Student: The target is a BON domain protein, with this sequence: MAAAAFLLDRPHANLAQDLHRRASGALASSSHFRTQPVFCTVENTDEGDAVVLSGAVPSWHHKQLAQQAVMGALGRSGAFVRNRLTVAAR

The starting minibinder is: MRYYRIPDKSGHEAIIDLTEKKKRNIKIATGEIDAELPLSLVSDKQLELIFEDAIEQGLPVELIEE

Predicted structure:
Amino acid sequence: MAAAAFLLDRPHANLAQDLHRRASGALASSSHFRTQPVFCTVENTDEGDAVVLSGAVPSWHHKQLAQQAVMGALGRSGAFVRNRLTVAAR
Amino acid sequence: MRYYRIPDKSGHEAIIDLTEKKKRNIKIATGEIDAELPLSLVSDKQLELIFEDAIEQGLPVELIEE
Repeated sequence: MAAAAFLLDRPHANLAQDLHRRASGALASSSHFRTQPVFCTVENTDEGDAVVLSGAVPSWHHKQLAQQAVMGALGRSGAFVRNRLTVAAR
Repeated sequence: MRYYRIPDKSGHEAIIDLTEKKKRNIKIATGEIDAELPLSLVSDKQLELIFEDAIEQGLPVELIEE
């Protein structure tokens, strides 16, 4: 029963971890979100893997900035962004 | 050229450029920093979600042809 942890790289779990790492890295690198962080999770849905964004941002356009950063990081992975960020006035 | 413009009261805007004749080719420029994403990275589903969210927020969606 020893050392089985090294071999638990299932394709589905590895993809979700990879998507999360890419999305989190893109958001962490953005100066727009250092003081008002955007959070992401990965969900497997009937339509494919979704990167779900949550948190509060100052405007709809800030929602799009966060989404674009993540979409750029996801590249041609086939995952999509589900943007659940809320717009807090000002 | 042909593009959609989605402005808000703060002076931010998004530009979705449909200039390509044979295939939609959308550049999204948002906020105080221009962010451009080629259409090859924007699925039709993702584009629909962007427009639906703008409409849900009550933002004007303006079609400009020049």

Tutor: Every structure and outcome here is computed, with each verdict resting on how a predicted interface scores rather than on an experiment.

Student: What does Q46R do to the binder?

Tutor: It scores far below the start. Gln46, in the binder's helix, lies against target Met71 and Val81 and hydrogen bonds to the Val81 backbone. With arginine, no reliable complex is predicted. The longer, charged side chain probably cannot reproduce that fit.

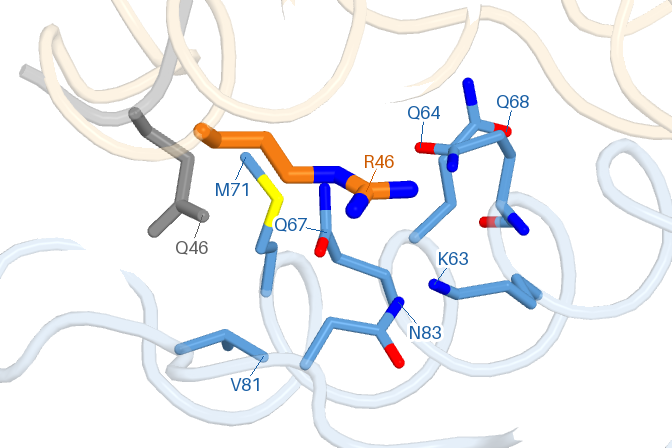
Q46R overlaid on the earlier pose, with the old side chain gray, the new one orange, and target residues, including Met71 and Val81, blue. The close-ups each come from a single predicted structure, whose polar contacts are dashed; some don't hold up in repeat predictions, and the text doesn't count them.

Student: How about I6T?

Tutor: The calculation disfavors it relative to the start. Ile6, on the binder's first strand, rests against target Trp60 and makes a backbone hydrogen bond to target His61. The mutant cannot be placed with confidence, perhaps because threonine offers the tryptophan ring less hydrophobic surface.

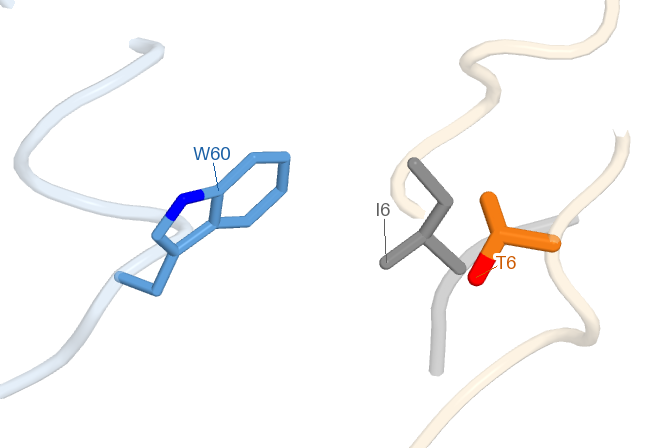
I6T on the earlier pose, beside target Trp60.

Student: What about I28V, E36P and K45D together?

Tutor: That is a large predicted loss. In the start, binder Ile28 contacts target Gln68, which binder Glu36 only grazes, and binder Lys45 forms a salt bridge with target Glu47. The mutant has no dependable pose. Aspartate could repel Glu47 and proline could disrupt the binder's fourth strand, but neither effect is isolated.

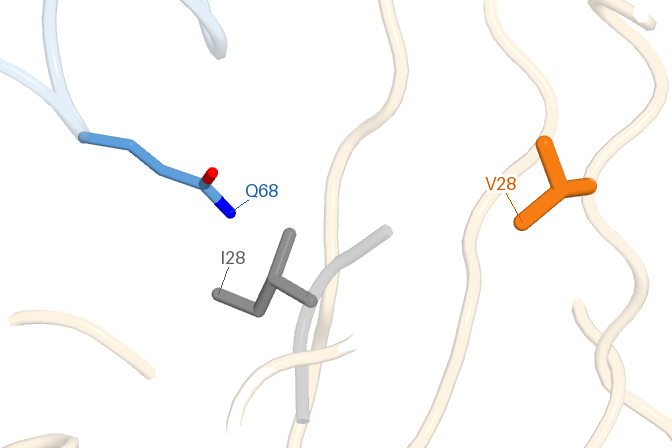
I28V on the earlier pose, beside target Gln68.

Student: And A14L?

Tutor: It scores above the start and becomes the current lead. Ala14, on the binder's second strand, touches target Trp60, while leucine reaches target Gln64 too, plausibly filling spare room. Binder Asp8 gains contact with Trp60 and binder Leu49 with target Phe80, although binder Ile6 loses its backbone hydrogen bond and binder Ile50 leaves Trp60.

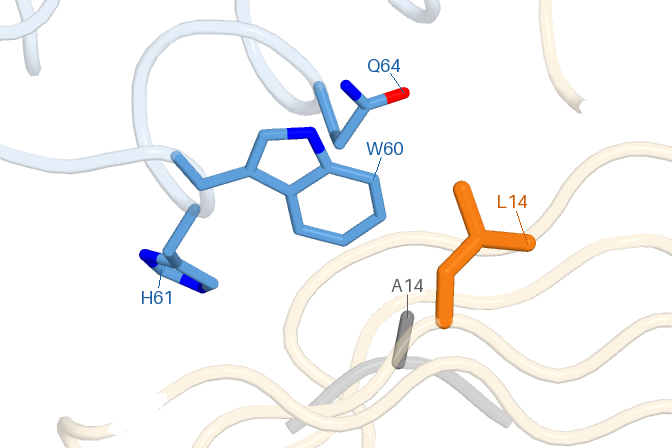
A14L with target Trp60, His61 and Gln64.

Student: What happens on adding A35Y, K45R and Q46L?

Tutor: The mutant falls far below the current lead. Binder Ala35 only skims target Leu65 and Gln68, but binder Lys45 and Gln46 supply the salt bridge to target Glu47 and the hydrogen bond to target Val81. No convincing complex emerges. Leucine's side chain cannot make that hydrogen bond, though any of the mutations could contribute.

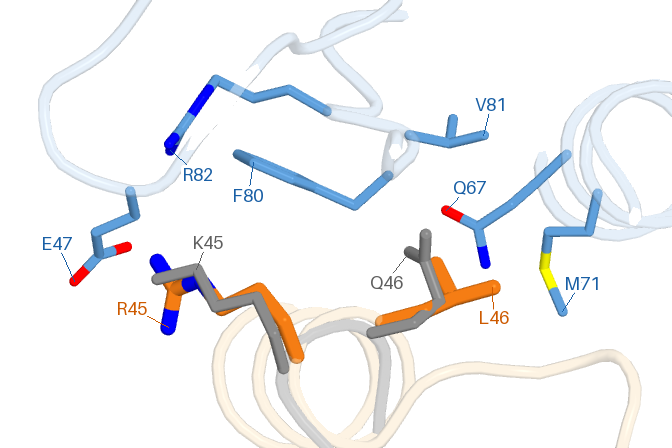
Q46L and K45R on the earlier pose, near target Glu47, Met71, Phe80, Val81 and Arg82.

Student: How do D8F, E36Y and L37I fare?

Tutor: They are inferior by the score. On the binder's first strand, Phe8 contacts target Trp60, His61 and Gln64 but gives up aspartate's hydrogen bond to the His61 backbone. Binder Leu14 loses its packing, possibly crowded out by the ring. Binder Tyr36 stays peripheral, and binder Ile37 keeps target Met71 while trading Gly72 for Gln68. The blame cannot be divided among them.

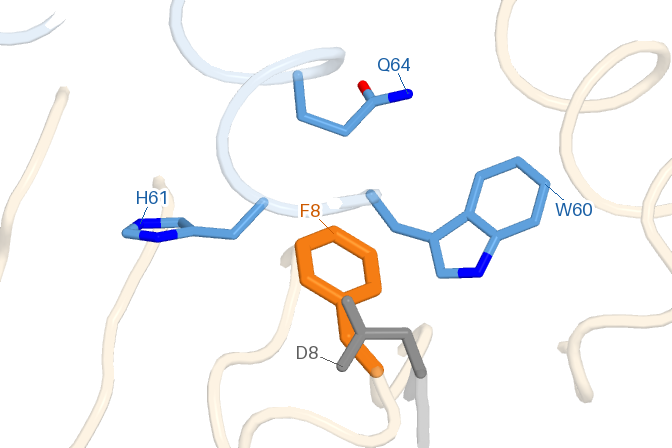
D8F with target Trp60, His61 and Gln64.

Student: What does D53Y do?

Tutor: It is predicted to be severely damaging. Asp53, in the binder's helix, hydrogen bonds to target Trp60 and pairs with the positive charge of target Lys63. Tyrosine removes the charge and adds bulk, which may be why the mutant's placement becomes uncertain.

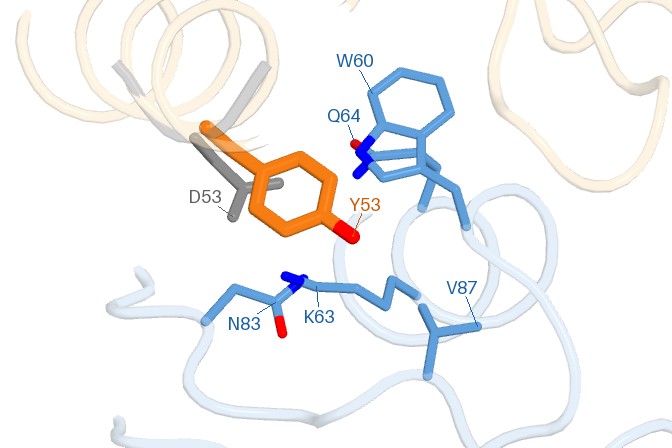
D53Y on the earlier pose, near target Trp60, Lys63 and Asn83.

Student: And L37Y with L41R?

Tutor: The pair scores below the current lead. Leu37, on the binder's fourth strand, covers target Met71 and Gly72, whereas tyrosine finds no lasting contact. Binder loop position 41 goes from brushing target Gly75 and Arg76 to brushing Met71, and binder Val42 loses Met71. Poorer coverage of that methionine is a plausible cause.

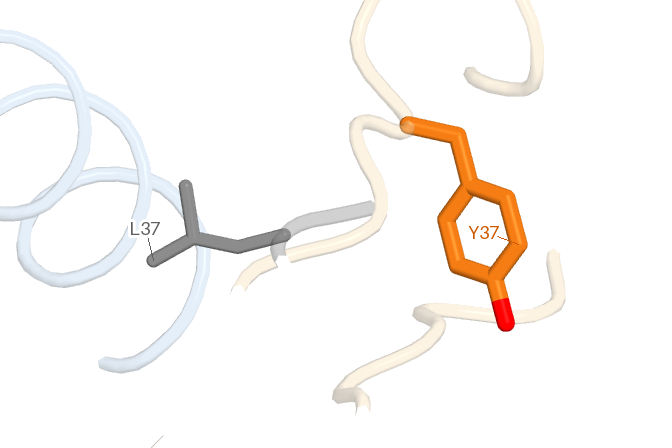
L37Y, with the old binder overlaid on the new pose.

Student: What about H12T, E36Y and D53Y?

Tutor: The calculation strongly disfavors them. Binder His12 normally leans on target His61, binder Glu36 hardly reaches the target, and binder Asp53 engages target Trp60 and Lys63. No trustworthy pose remains. D53Y did the same alone, so it may be sufficient here.

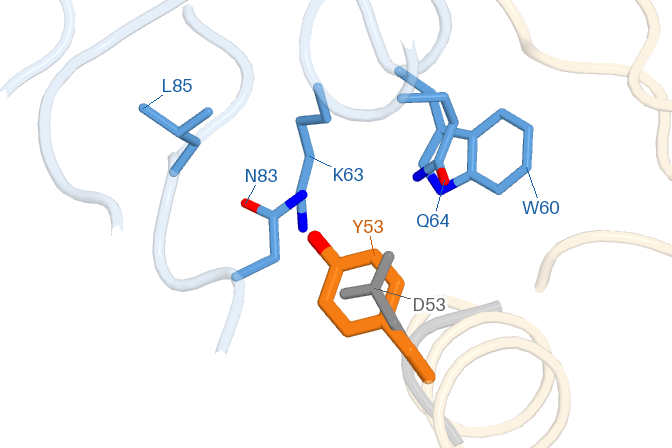
D53Y on the earlier pose, near target Trp60, Lys63 and Gln64.

Student: How does L41G compare?

Tutor: It is a predicted loss. Glycine gives up the binder loop's light touch on target Gly75 and Arg76, and binder Leu39 replaces Leu37 against target Met71. The leucine at 41 may help hold its neighbors in position.

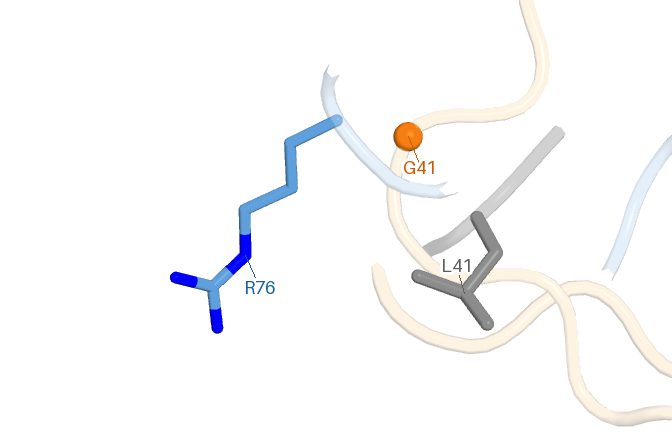
L41G beside target Arg76.

Student: And D8N together with L41G?

Tutor: This mutant also scores below the current lead. Binder Asn8 still meets target Trp60 but lacks the hydrogen bond to the target His61 backbone, and binder Gly41 again makes no stable contact. Despite new packing elsewhere, binder Leu14 loses target Gln64 and binder Asp53 loses its bond to Trp60. Since L41G is disfavored alone, the part played by D8N is unclear.

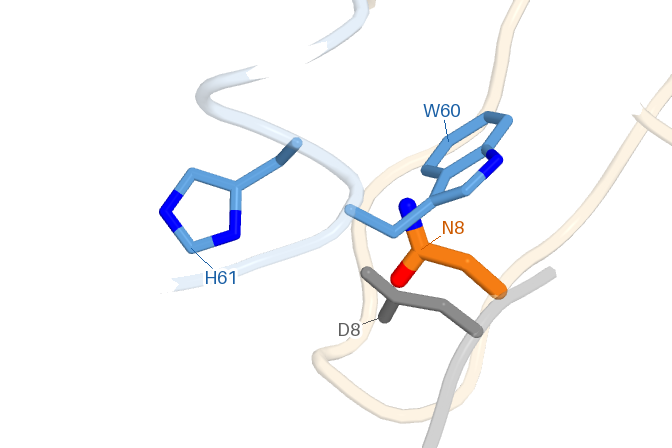
D8N with target Trp60 and His61.

Student: What do I6R and A54W do?

Tutor: They are far inferior by the score. Unlike isoleucine, binder Arg6 does not settle against target Trp60, and binder helix position 54 shifts from grazing Trp60 to grazing target Gln64. Binder Asp8 and Asp53 lose their hydrogen bonds to the target too. Added charge and bulk seem jointly to unsettle the cluster around Trp60.

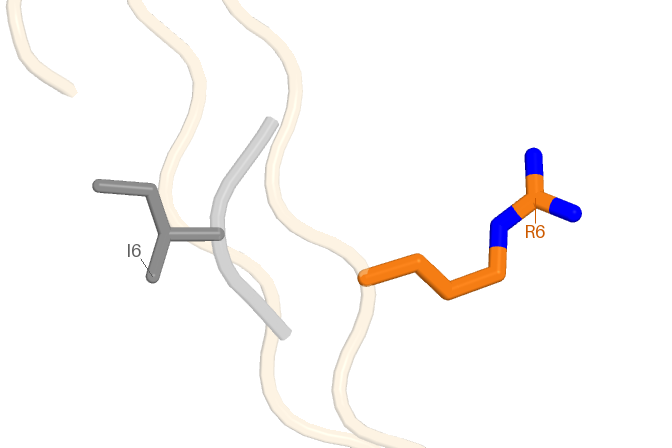
I6R, with the old binder overlaid on the new pose.

Student: How about L41R with Q46Y?

Tutor: The predicted loss is large. Binder Leu41 has only faint contacts, while binder Gln46 fits against target Met71 and bonds to the target Val81 backbone. The mutant has no well-defined placement. A rigid ring probably suits the glutamine site poorly, though L41R may share responsibility.

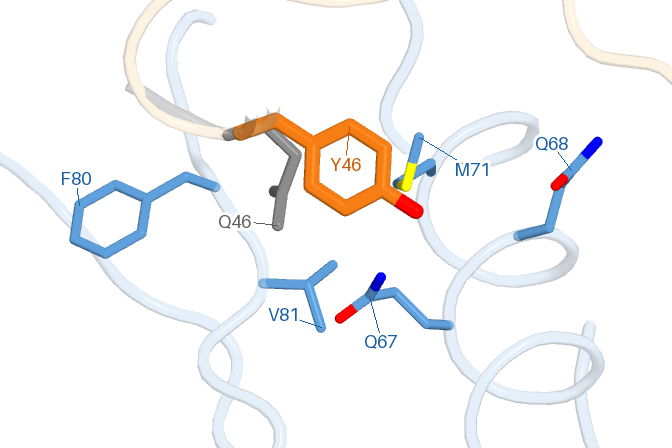
Q46Y on the earlier pose, near target Met71, Phe80 and Val81.

Student: And I28V with E48K?

Tutor: The calculation favors them, and both join A14L in the current lead. Val28, on the binder's third strand, keeps isoleucine's contacts with target His61, Gln64, Leu65 and Gln68, while binder helix position 48 has no persistent contact before or after. Elsewhere, binder Ser40 gains a hydrogen bond to target Arg76, and binder Ala35 and Ala54 settle against target Gln68 and Trp60, respectively. That suggests a subtle reseating, which neither mutation can claim alone.

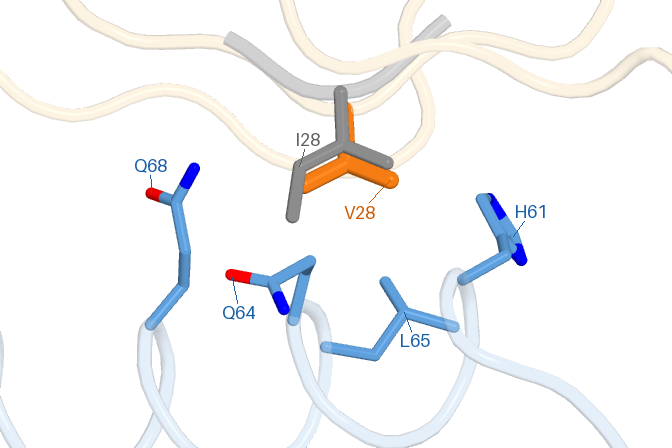
I28V with target His61, Gln64, Leu65 and Gln68.

Student: What about T30N, Q57E and L59I?

Tutor: The set is predicted to be advantageous and is carried into the current lead. In the binder's helix, Gln57 simply touches target Trp60, whereas Glu57 hydrogen bonds to it and forms a salt bridge with target Lys63, apparently taking over from binder Asp53. In the binder's loops, Ile59 keeps contact with Trp60, and position 30 lets go of target His61. Binder Asp34 picks up His61, and binder Ile26 gains a backbone hydrogen bond to target Gln68, though binder Leu14 leaves Trp60. Glu57 is an appealing explanation, but it is not tested alone.

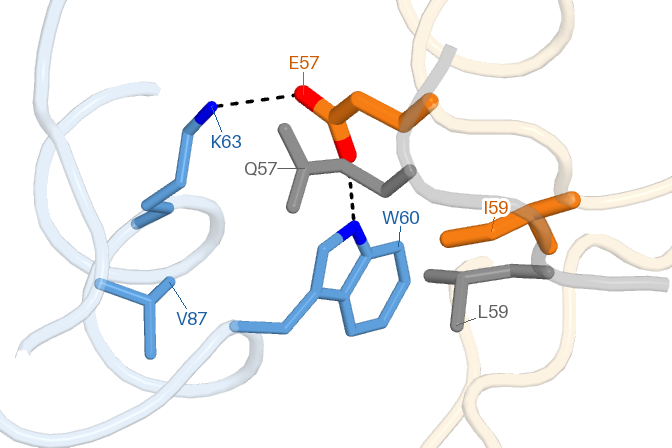
Q57E and L59I with target Trp60, Lys63 and Val87.

Student: How does Q46W fare?

Tutor: It scores far below the current lead. Binder Gln46 still contacts target Met71 and bonds to the target Val81 backbone, and with tryptophan no credible complex is predicted. As with arginine, the likely reason is that the site needs glutamine's slim shape and amide group.

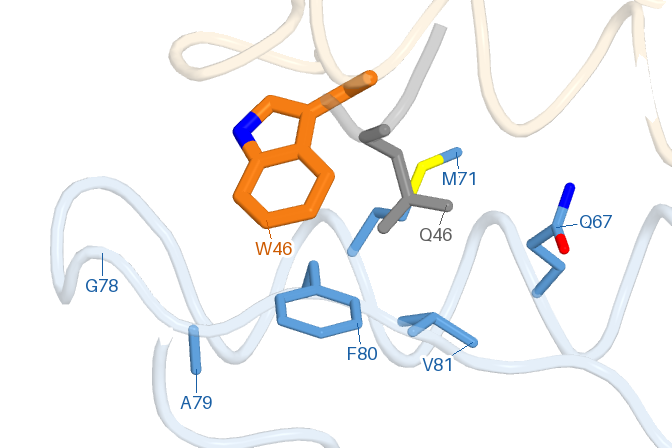
Q46W on the earlier pose, near target Gln67, Met71, Phe80 and Val81.

Student: And E13I?

Tutor: It is strongly disfavored. Glu13, on the binder's second strand, only brushes target Trp60, and isoleucine makes no consistent contact. Binder Glu57 loses its hydrogen bond to Trp60, while binder Val28 regains target His61. These small changes do not explain so large a drop.

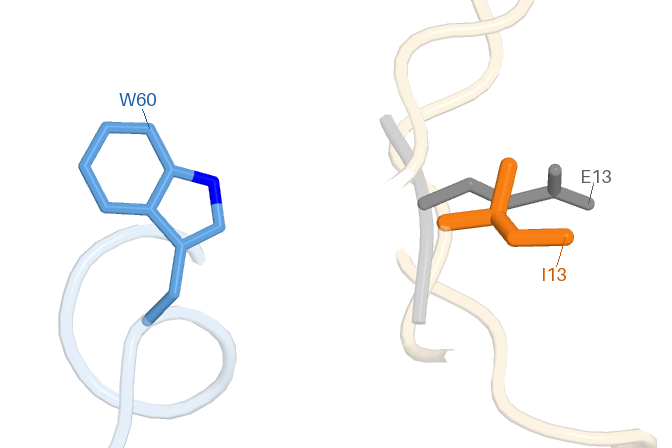
E13I beside target Trp60.

Student: What does K27N do?

Tutor: The mutant is inferior by the score. Lys27, on the binder's third strand, lightly touches target Gln68, and asparagine loses that touch. Binder Ile26 loses its packing and backbone hydrogen bond with Gln68, and binder Val28 leaves target Gln64. New hydrogen bonds appear elsewhere, including from binder Lys23 and Glu36 to Gln68, but seemingly do not compensate for the disturbed strand.

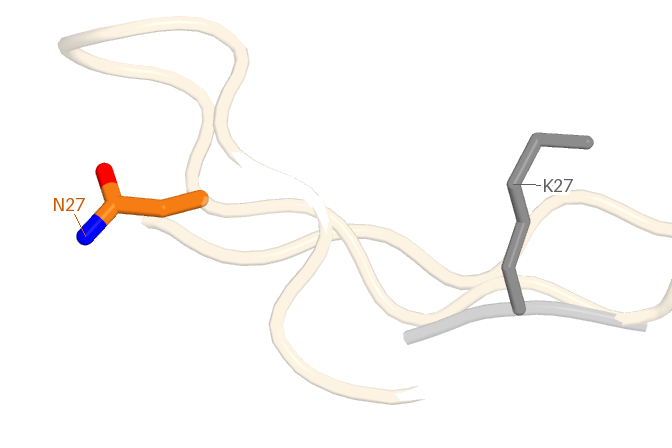
K27N, with the old binder overlaid on the new pose.

Student: How about A35R with D53H?

Tutor: They bring a large predicted loss. Binder Ala35 now sits against target Gln68, while binder Asp53 merely skims target Asn83. The mutant cannot be positioned reliably. Arginine may be too big for the alanine's space, but an effect of the histidine cannot be excluded.

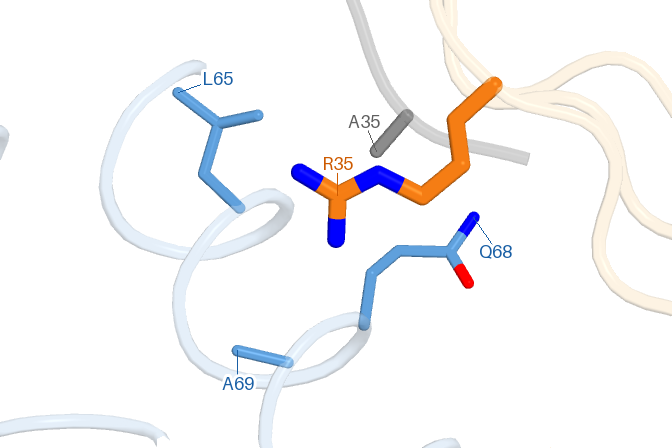
A35R on the earlier pose, near target Leu65, Gln68 and Ala69.

Student: Which design is best overall?

Tutor: The one carrying A14L, I28V, T30N, E48K, Q57E and L59I. It scores far above the start, and its interface is predicted with confidence. Its sequence is: MRYYRIPDKSGHELIIDLTEKKKRNIKVANGEIDAELPLSLVSDKQLKLIFEDAIEEGIPVELIEE

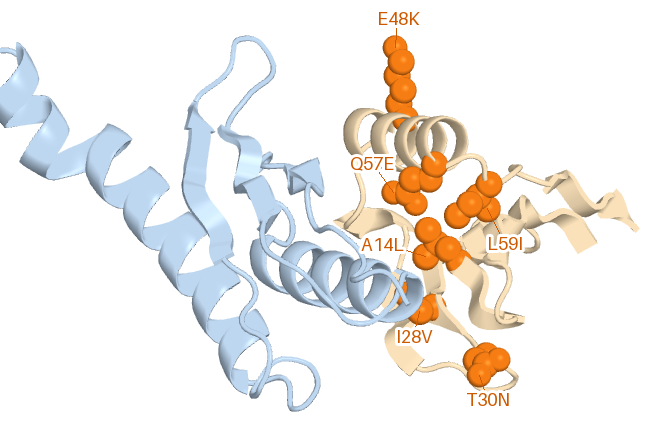
The final complex, with the target pale blue, the binder pale orange, and side chains that differ from the start as orange spheres.

Student: So what does this target want from a binder?

Tutor: The predictions favor surrounding target Trp60 with binder Ile6, Asp8, His12 and Ile59, with leucine rather than alanine nearby at 14. They also favor an acidic side chain that reaches both Trp60 and target Lys63, supplied first by binder Asp53 and later by Glu57.

Along the target helix, they favor compact hydrophobic residues: binder Val28 and Ala35 against target Gln68, and binder Leu37 and Ile50 over target Met71. The binder's backbone at Ile26 hydrogen bonds to Gln68, and its Asp34 to target His61. The binder's helix does best with glutamine at 46, bonding to the target Val81 backbone, and keeps Lys45 opposite target Glu47.

The calculation disfavors every tested replacement of binder Gln46, along with mutants carrying polar or charged residues at 6, bulky ones at 35, or rings at 53, although several of these occur only in combinations. It also favors leaving binder Glu13, Lys27 and Leu41 alone, since even a residue with only a faint contact can be costly to change.